# Side-chain swaps in a minibinder against a HigA2-like helix-turn-helix protein

The binder covers a surface of the HigA2-like helix-turn-helix domain-containing protein made of two strands and an adjoining, largely hydrophobic helical face. In the starting design, a 75-residue minibinder, one strand pairs with both target strands, the first helix lies against the helical face, and the second helix makes a small contact alongside.

Target sequence: MEIISLNNLDSAGIKTKLLYIINKIVEKNAWTQAFAAEKLGIDQPKVSQIKNGKIDGFSLERLLGFLKKLDHEITITMTESQEIKSEAEKVKHEVESQ

Starting design: SGARRAAQRRRAGWLIELTMIALRLAHERLTGKPFTPEEDRRVLRAVRRFVRRIVRLAAAGLVELELIVAPAPPQ

Co-folded model of the target and the binder:
């Protein structure tokens, strides 16, 4: 399971992390570049671009489609930052009382 | 201030795109069929409203947004 924080990333940063995950899956399965190309439905030069972390030429849609082909699910979650919010309120209150 | 608003619009735009891609993939996995054009439009409107609110909450430090990539459960 891989978790990507979205709060401070742009699309290039997200693509970089998605490529990293795809590469980890290929390495874990010990696939050749030829087999990875067949599995992902792309040619071997494109597999080389993925291996080298080249994000140009890959849309978000394409990268997420690769993960689907690798039998992975994509979930976006939102969690409330109550503890961080509470600590921020404590610091703000302390500054204002000075 | 215009630069900050432009940055937030770009952030909302890619997050809308990411969310729509994830929902389309999940829908096809669960049902074997893509969204109809009417379903896609309805979902897109809802996603736009939701994401714009979420981007404001994240900018205010009130929520954490995460993308989770995990192996699909065995069937």
């Amino acid at each position: 399971m891989e978790i990507i924080s979205l709060n401070n990333l742009d699309s290039a940063g997200i693509k970089t992390k998605l490529l990293y995950i795809i590469n980890k899956i290929v390495e874990k399965n010990a696939w050749t570049q030829a087999f990875a190309a067949e599995k992902l439905g792309i040619d071997q030069p494109k597999v080389s671009q993925i291996k080298n972390g080249k994000i140009d030429g890959f849309s978000l849609e394409r990268l997420l489609g690769f993960l689907k082909k690798l039998d992975h699910e994509i979930t976006i979650t939102m969690t409330e930052s109550q503890e961080i919010k509470s600590e921020a309120e404590k610091v703000k209150h302390e500054v204002e009382s000075q | 201030s215009g630069a900050r608003r432009a940055a937030q619009r770009r952030r909302a735009g890619w997050l809308i795109e990411l969310t729509m891609i994830a929902l389309r993939l999940a829908h096809e996995r669960l049902t074997g069929k893509p969204f109809t054009p009417e379903e896609d439009r309805r979902v897109l409107r809802a996603v736009r409203r939701f994401v714009r609110r979420i981007v404001r909450l994240a900018a205010a430090g009130l929520v954490e947004l995460e993308l989770i990539v995990a192996p699909a459960p065995p069937q």

All structures and effects on binding come from a predictive model and its scoring of the interface, not from measurement. Each trial modifies the running best, initially the starting design, and is compared with it.

## Trial 1: I to T at position 68

The swap leaves predicted binding about the same and is not kept. Like isoleucine, threonine rests against target M1 and forms a backbone hydrogen bond with target T75, suggesting that this strand position does not need a fully hydrophobic side chain.

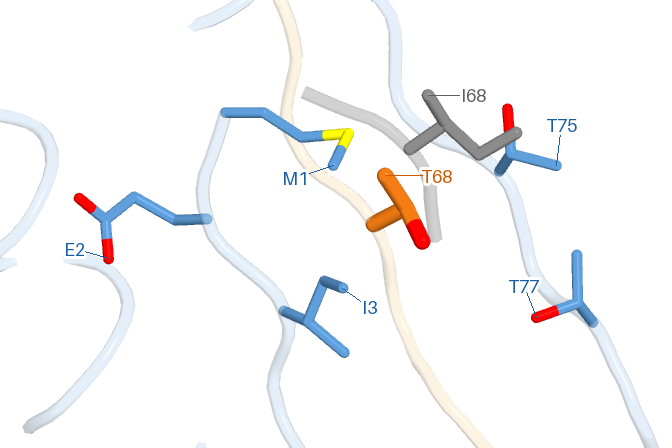
I to T at position 68, with the old side chain gray, the new one orange, and target residues including M1 and T75 blue. Each close-up shows one of several predicted models, with close polar atoms joined by dashes; the text goes by what most predictions agree on, which may be fewer bonds.

## Trial 2: W to K at position 14, L to W at position 18, P to K at position 73

This variant comes out far behind in the prediction. In the running best, binder W14 lies against target L6, L9, S11 and I14, binder L18 against target L64 and I76, and binder P73 against target E73. The variant cannot be placed reliably, so its contacts are unknown. Losing an aromatic ring at 14 or crowding the site at 18 could each disturb the helix's fit.

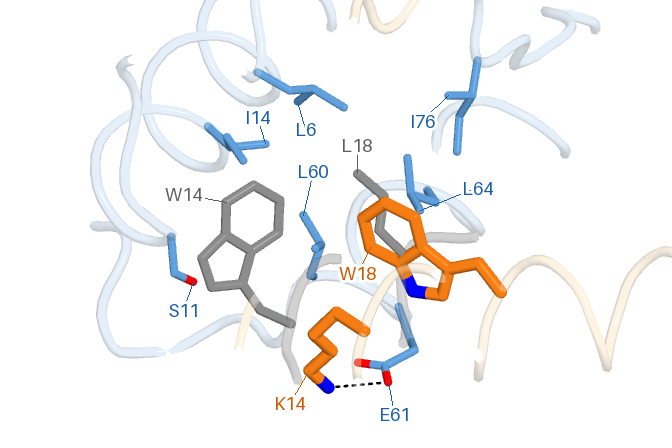
W to K at position 14 and L to W at position 18, with target L6, S11, I14, L64 and I76.

## Trial 3: L to I at position 18, E to P at position 66

The pair is predicted to diminish binding sharply, and no dependable complex emerges. Before the swaps, binder E66 touches target I3 and pairs with the backbone of target T77. Proline lacks an amide hydrogen and plausibly breaks that pairing, although the differently branched isoleucine at 18 may also contribute.

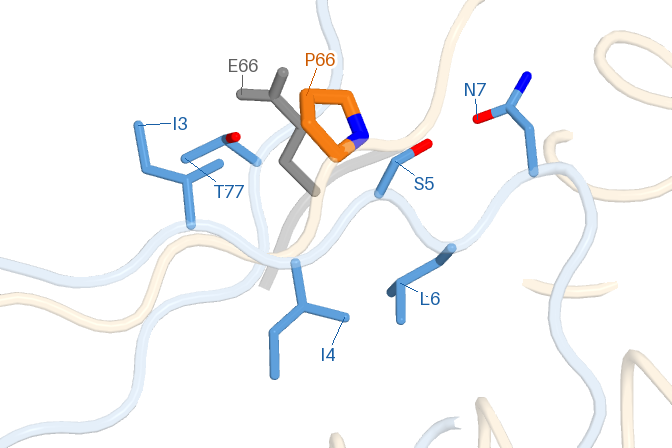
E to P at position 66, overlaid on the earlier design's pose, with target I3 and T77.

## Trial 4: I to T at position 68, V to I at position 69

By the score, this variant is level with the running best, which stays. Binder T68 again preserves the contacts at its position. Binder I69, like valine, bonds to the backbone of target E2 and sits against target I21, L67 and H72, so the extra carbon seems tolerated without benefit.

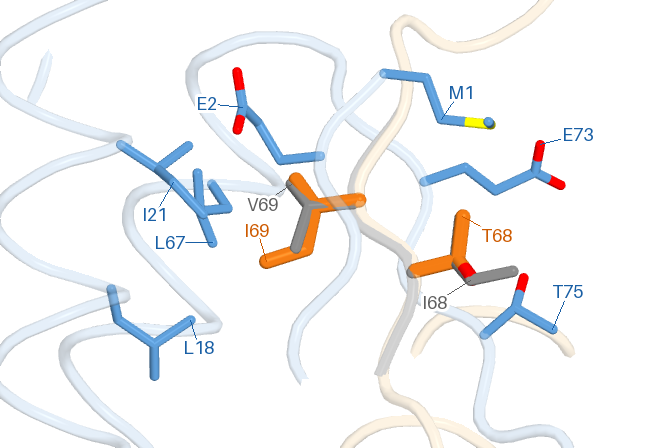
I to T at position 68 and V to I at position 69, with target M1, E2, I21, L67 and T75.

## Trial 5: I to K at position 54, A to I at position 72

The prediction hardly moves, and neither swap is retained. Binder K54, in the second helix, still meets target M78, presumably through its aliphatic stem. In the terminal loop, binder I72 adds packing with target D71 and H72, while gains and losses around target L6 and I76 may offset each other.

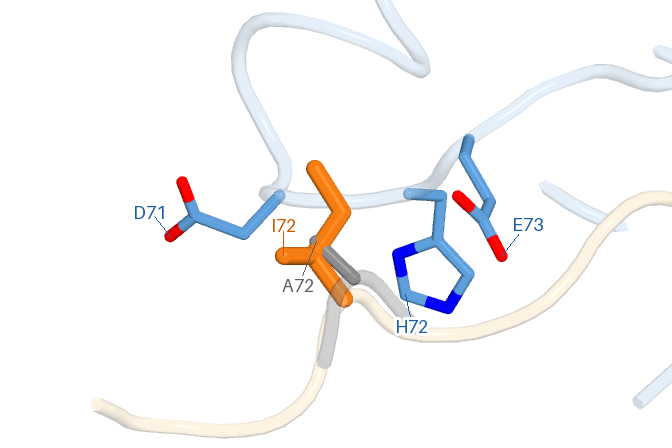
A to I at position 72, with target D71, H72 and E73.

## Trial 6: I to H at position 68, A to Q at position 70

These swaps roughly tie with the running best and are set aside. Binder H68 leaves target M1 for target I3 and T77, hydrogen bonding to the latter, while binder Q70 keeps alanine's contacts. An added hydrogen bond thus need not improve a design.

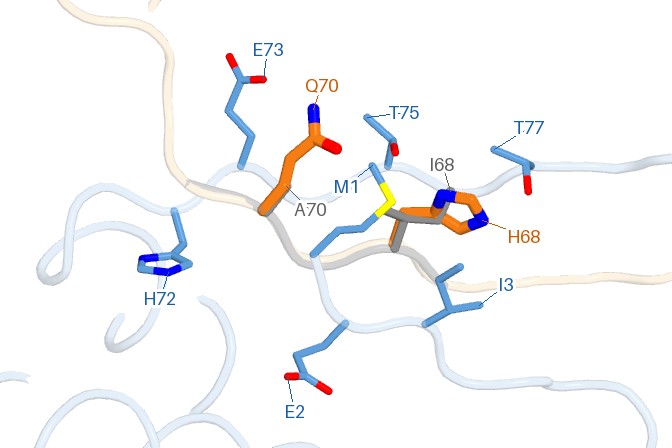
I to H at position 68 and A to Q at position 70, with target M1, I3, E73 and T77.

## Trial 7: R to K at position 11, A to R at position 26

The variant comes out far ahead in the prediction and becomes the running best. In the first helix, binder R11 hydrogen bonds to the backbone of target N7 alone, whereas K11 reaches those of target L6, N7 and L9. Lysine's compact ammonium group probably suits this loop's carbonyl oxygens. Neither residue at binder position 26 makes a lasting target contact here, but the two effects are not separated.

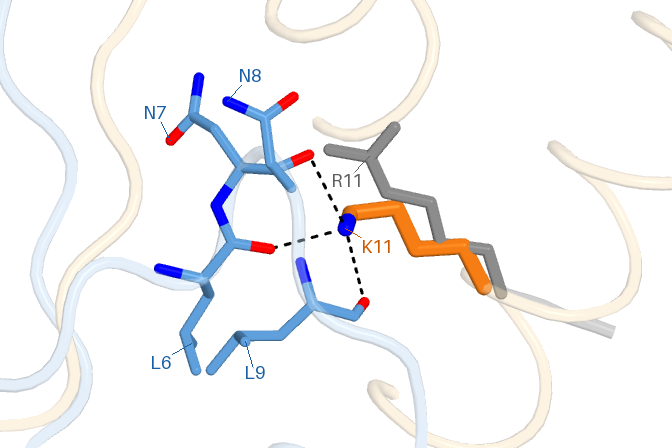
R to K at position 11, with target L6, N7, N8 and L9.

## Trial 8: L to K at position 23, L to N at position 25, E to T at position 64

Together these swaps are predicted to boost binding, and all are carried forward. Binder position 23 stays off the interface, N25 keeps leucine's contact with target K68 but loses target L64, and T64 maintains the backbone pairing with target T79. Binder L18 and V69 both gain contact with target I74, which may help, but no single swap clearly explains the result.

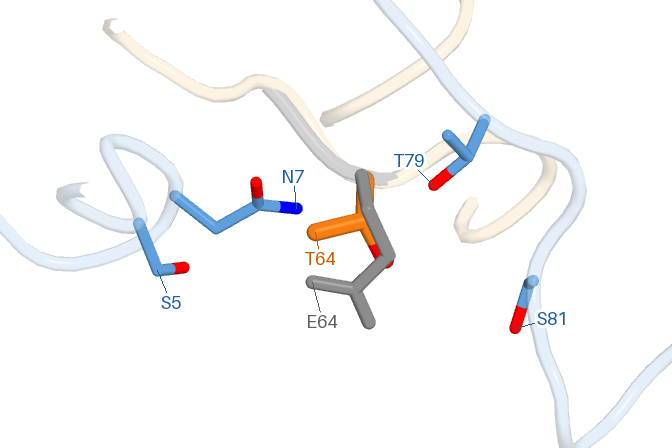
E to T at position 64, with target S5, N7, T79 and S81.

## Trial 9: L to Y at position 15, T to H at position 64

The result is far inferior by the score. Binder L15 only grazes target L6 and I76, whereas Y15 presses on target L6 and hydrogen bonds to its backbone. Binder K11 meanwhile loses its bonds to target L6 and L9, suggesting that tyrosine displaces it from the loop. Binder H64 retains the strand pairing, though a cost there cannot be excluded.

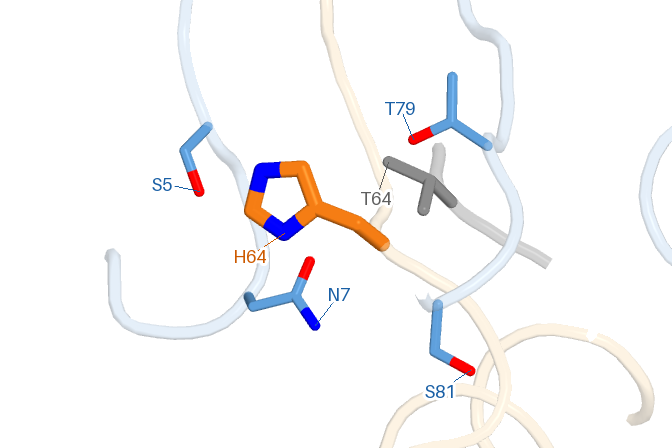
T to H at position 64, with target S5, N7, T79 and S81.

## Trial 10: E to R at position 28, E to D at position 66

This pair falls behind in the prediction. Binder E28 forms a salt bridge with target K68, and arginine replaces it with two neighboring positive charges. Binder D66 keeps glutamate's contacts with target I3 and T77, so repulsion is the likelier cause.

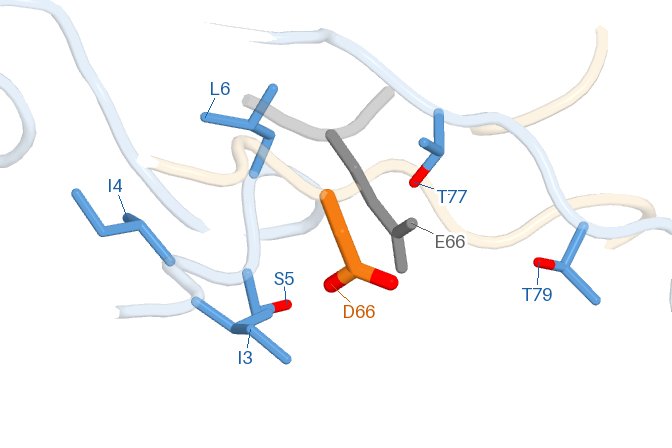
E to D at position 66, with target I3, S5 and T77.

## Trial 11: L to W at position 18, R to H at position 29, L to T at position 65

Predicted binding is greatly diminished, and the binder's placement becomes uncertain. In the running best, binder L18 fits among target L64, I74 and I76, binder R29 forms a salt bridge with target E73, and binder L65 covers target L6. Any of these interactions could suffer. As in trial 2, tryptophan may be too large for position 18.

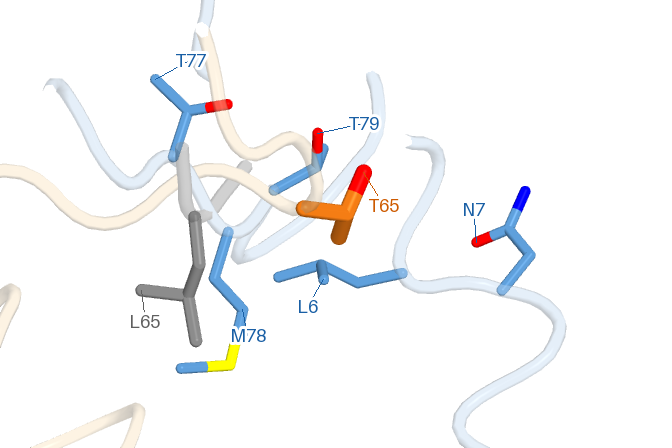
L to T at position 65, with target L6, N7 and M78.

## Trial 12: I to A at position 54

This single swap is superior by the score and enters the running best. Alanine still touches target M78, and binder F50 now reaches it too. The smaller side chain may let the second helix settle around the methionine, which the long lysine of trial 5 would not be expected to allow.

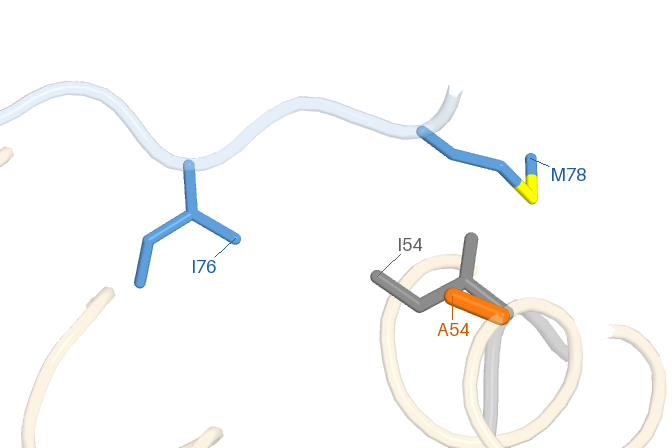
I to A at position 54, with target I76 and M78.

## Trial 13: K to Y at position 11, E to D at position 66, L to W at position 67

The prediction puts this variant far behind. Binder Y11 bonds only to target L6, giving up target N7 and N9, while binder D66 preserves its position's contacts. Binder W67 extends to target L64 and I76, but binder L18, I21 and A22 each lose a contact. A weaker hold on the loop and a ring wedged under the first helix are both plausible causes.

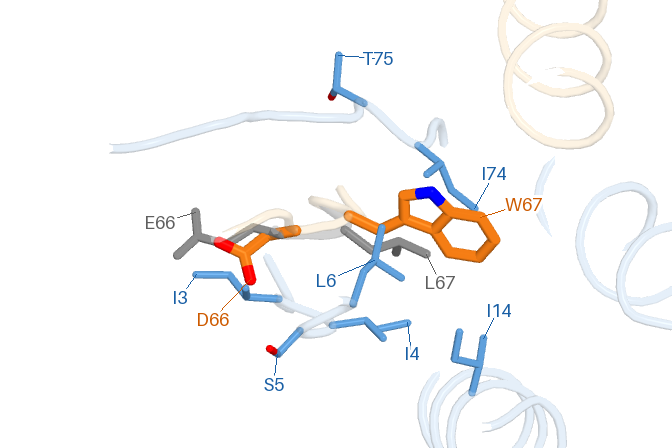
L to W at position 67 and E to D at position 66, with target I3, I4, L6, I14 and I74.

## Trial 14: R to H at position 29, L to F at position 65

These swaps are predicted to diminish binding. Histidine, shorter than arginine and mostly neutral, loses the salt bridge with target E73. Binder F65 adds contacts with target I76 and M78, while binder I21 parts from target L60. The added packing either fails to repay the lost charge pair or carries its own cost.

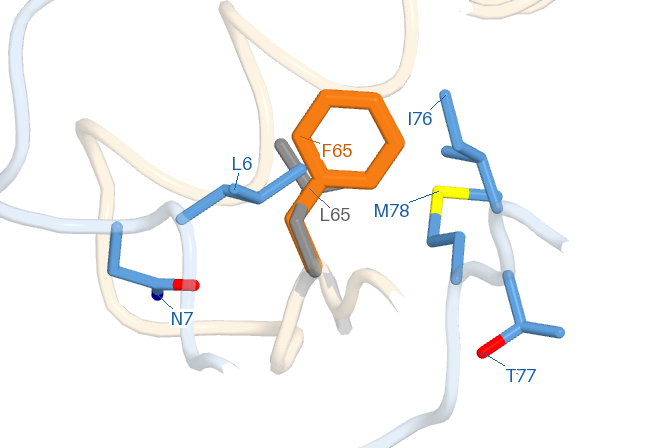
L to F at position 65, with target L6, N7, I76 and M78.

## Trial 15: K to T at position 11, W to K at position 14, P to S at position 71

By the score, the combination is greatly inferior. Binder T11 no longer holds the target loop. Where binder W14 covers target D10, S11 and I14, lysine meets only S11, and binder S71 merely brushes target H72, against which proline rests. All three sites lose contact, so the cost may be shared.

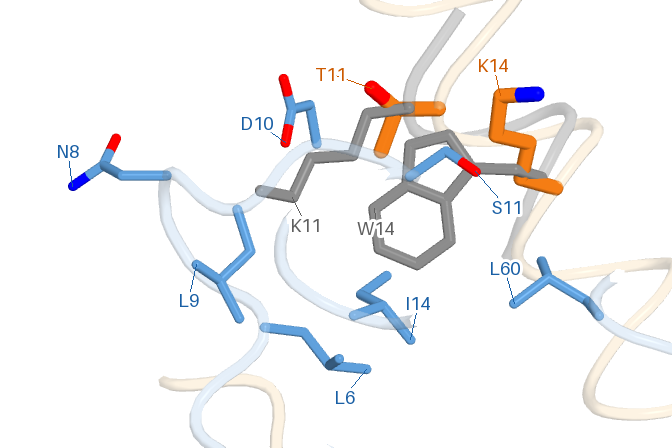
K to T at position 11 and W to K at position 14, with target L6, L9, D10, S11 and I14.

## Trial 16: T to E at position 64, L to A at position 67

The variant comes out ahead in the prediction, and both swaps are kept. Binder E64, the starting residue, pairs with target T79 as threonine does. Binder A67 loses target I14 but retains target I4, L6 and I74. The contacts do not explain the gain, though reduced crowding would be consistent with the tryptophan result in trial 13.

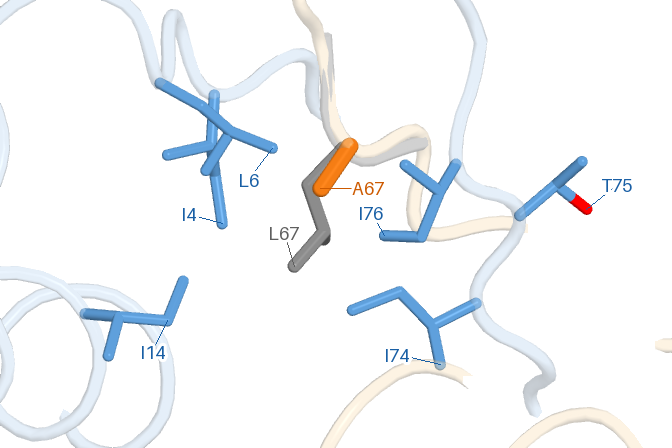
L to A at position 67, with target I4, L6, I14 and I74.

## The overall best design and what the target favors

The trial 16 variant is the overall best, far superior to the start by the score and with a confidently predicted interface. It differs from the start in carrying K11, K23, N25, R26, A54 and A67.

Final design: SGARRAAQRRKAGWLIELTMIAKRNRHERLTGKPFTPEEDRRVLRAVRRFVRRAVRLAAAGLVELEAIVAPAPPQ

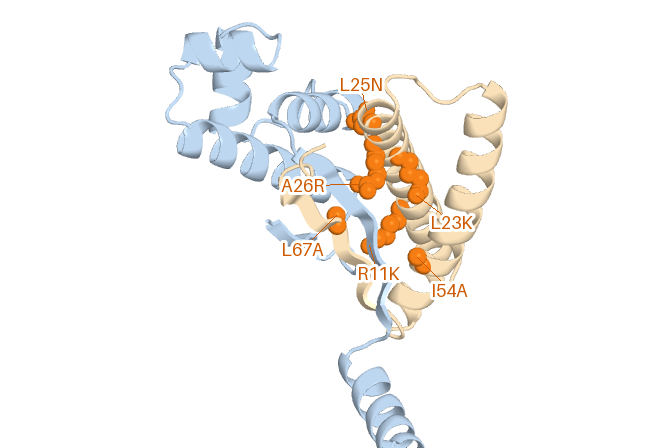
The final complex, with the target pale blue, the binder pale orange, and side chains that differ from the start as orange spheres.

The predictions favor continuous backbone pairing from binder position 62 to 72. Along this stretch, the best design presents modest hydrophobic side chains, L65, A67 and V69, while positions 68 and 70 tolerate polar ones. In the second helix, alanine is preferred at 54, where it shares target M78 with binder F50.

On the binder's first helix, they favor lysine at 11 for the target loop's backbone, tryptophan at 14, and medium aliphatic residues at 18 and 21 for the patch around target L60 and L64. Complementary charges complete the modelled interface, with binder E28 facing target K68, and binder R26 and R29 both pairing with target E73 in the final design.

The predictions argue against proline at binder position 66, bulky rings at 15, 18, 65 or 67, a positive charge at 28, and the loss of K11, W14 or R29. Because these swaps all occur in combinations, each caution remains an inference.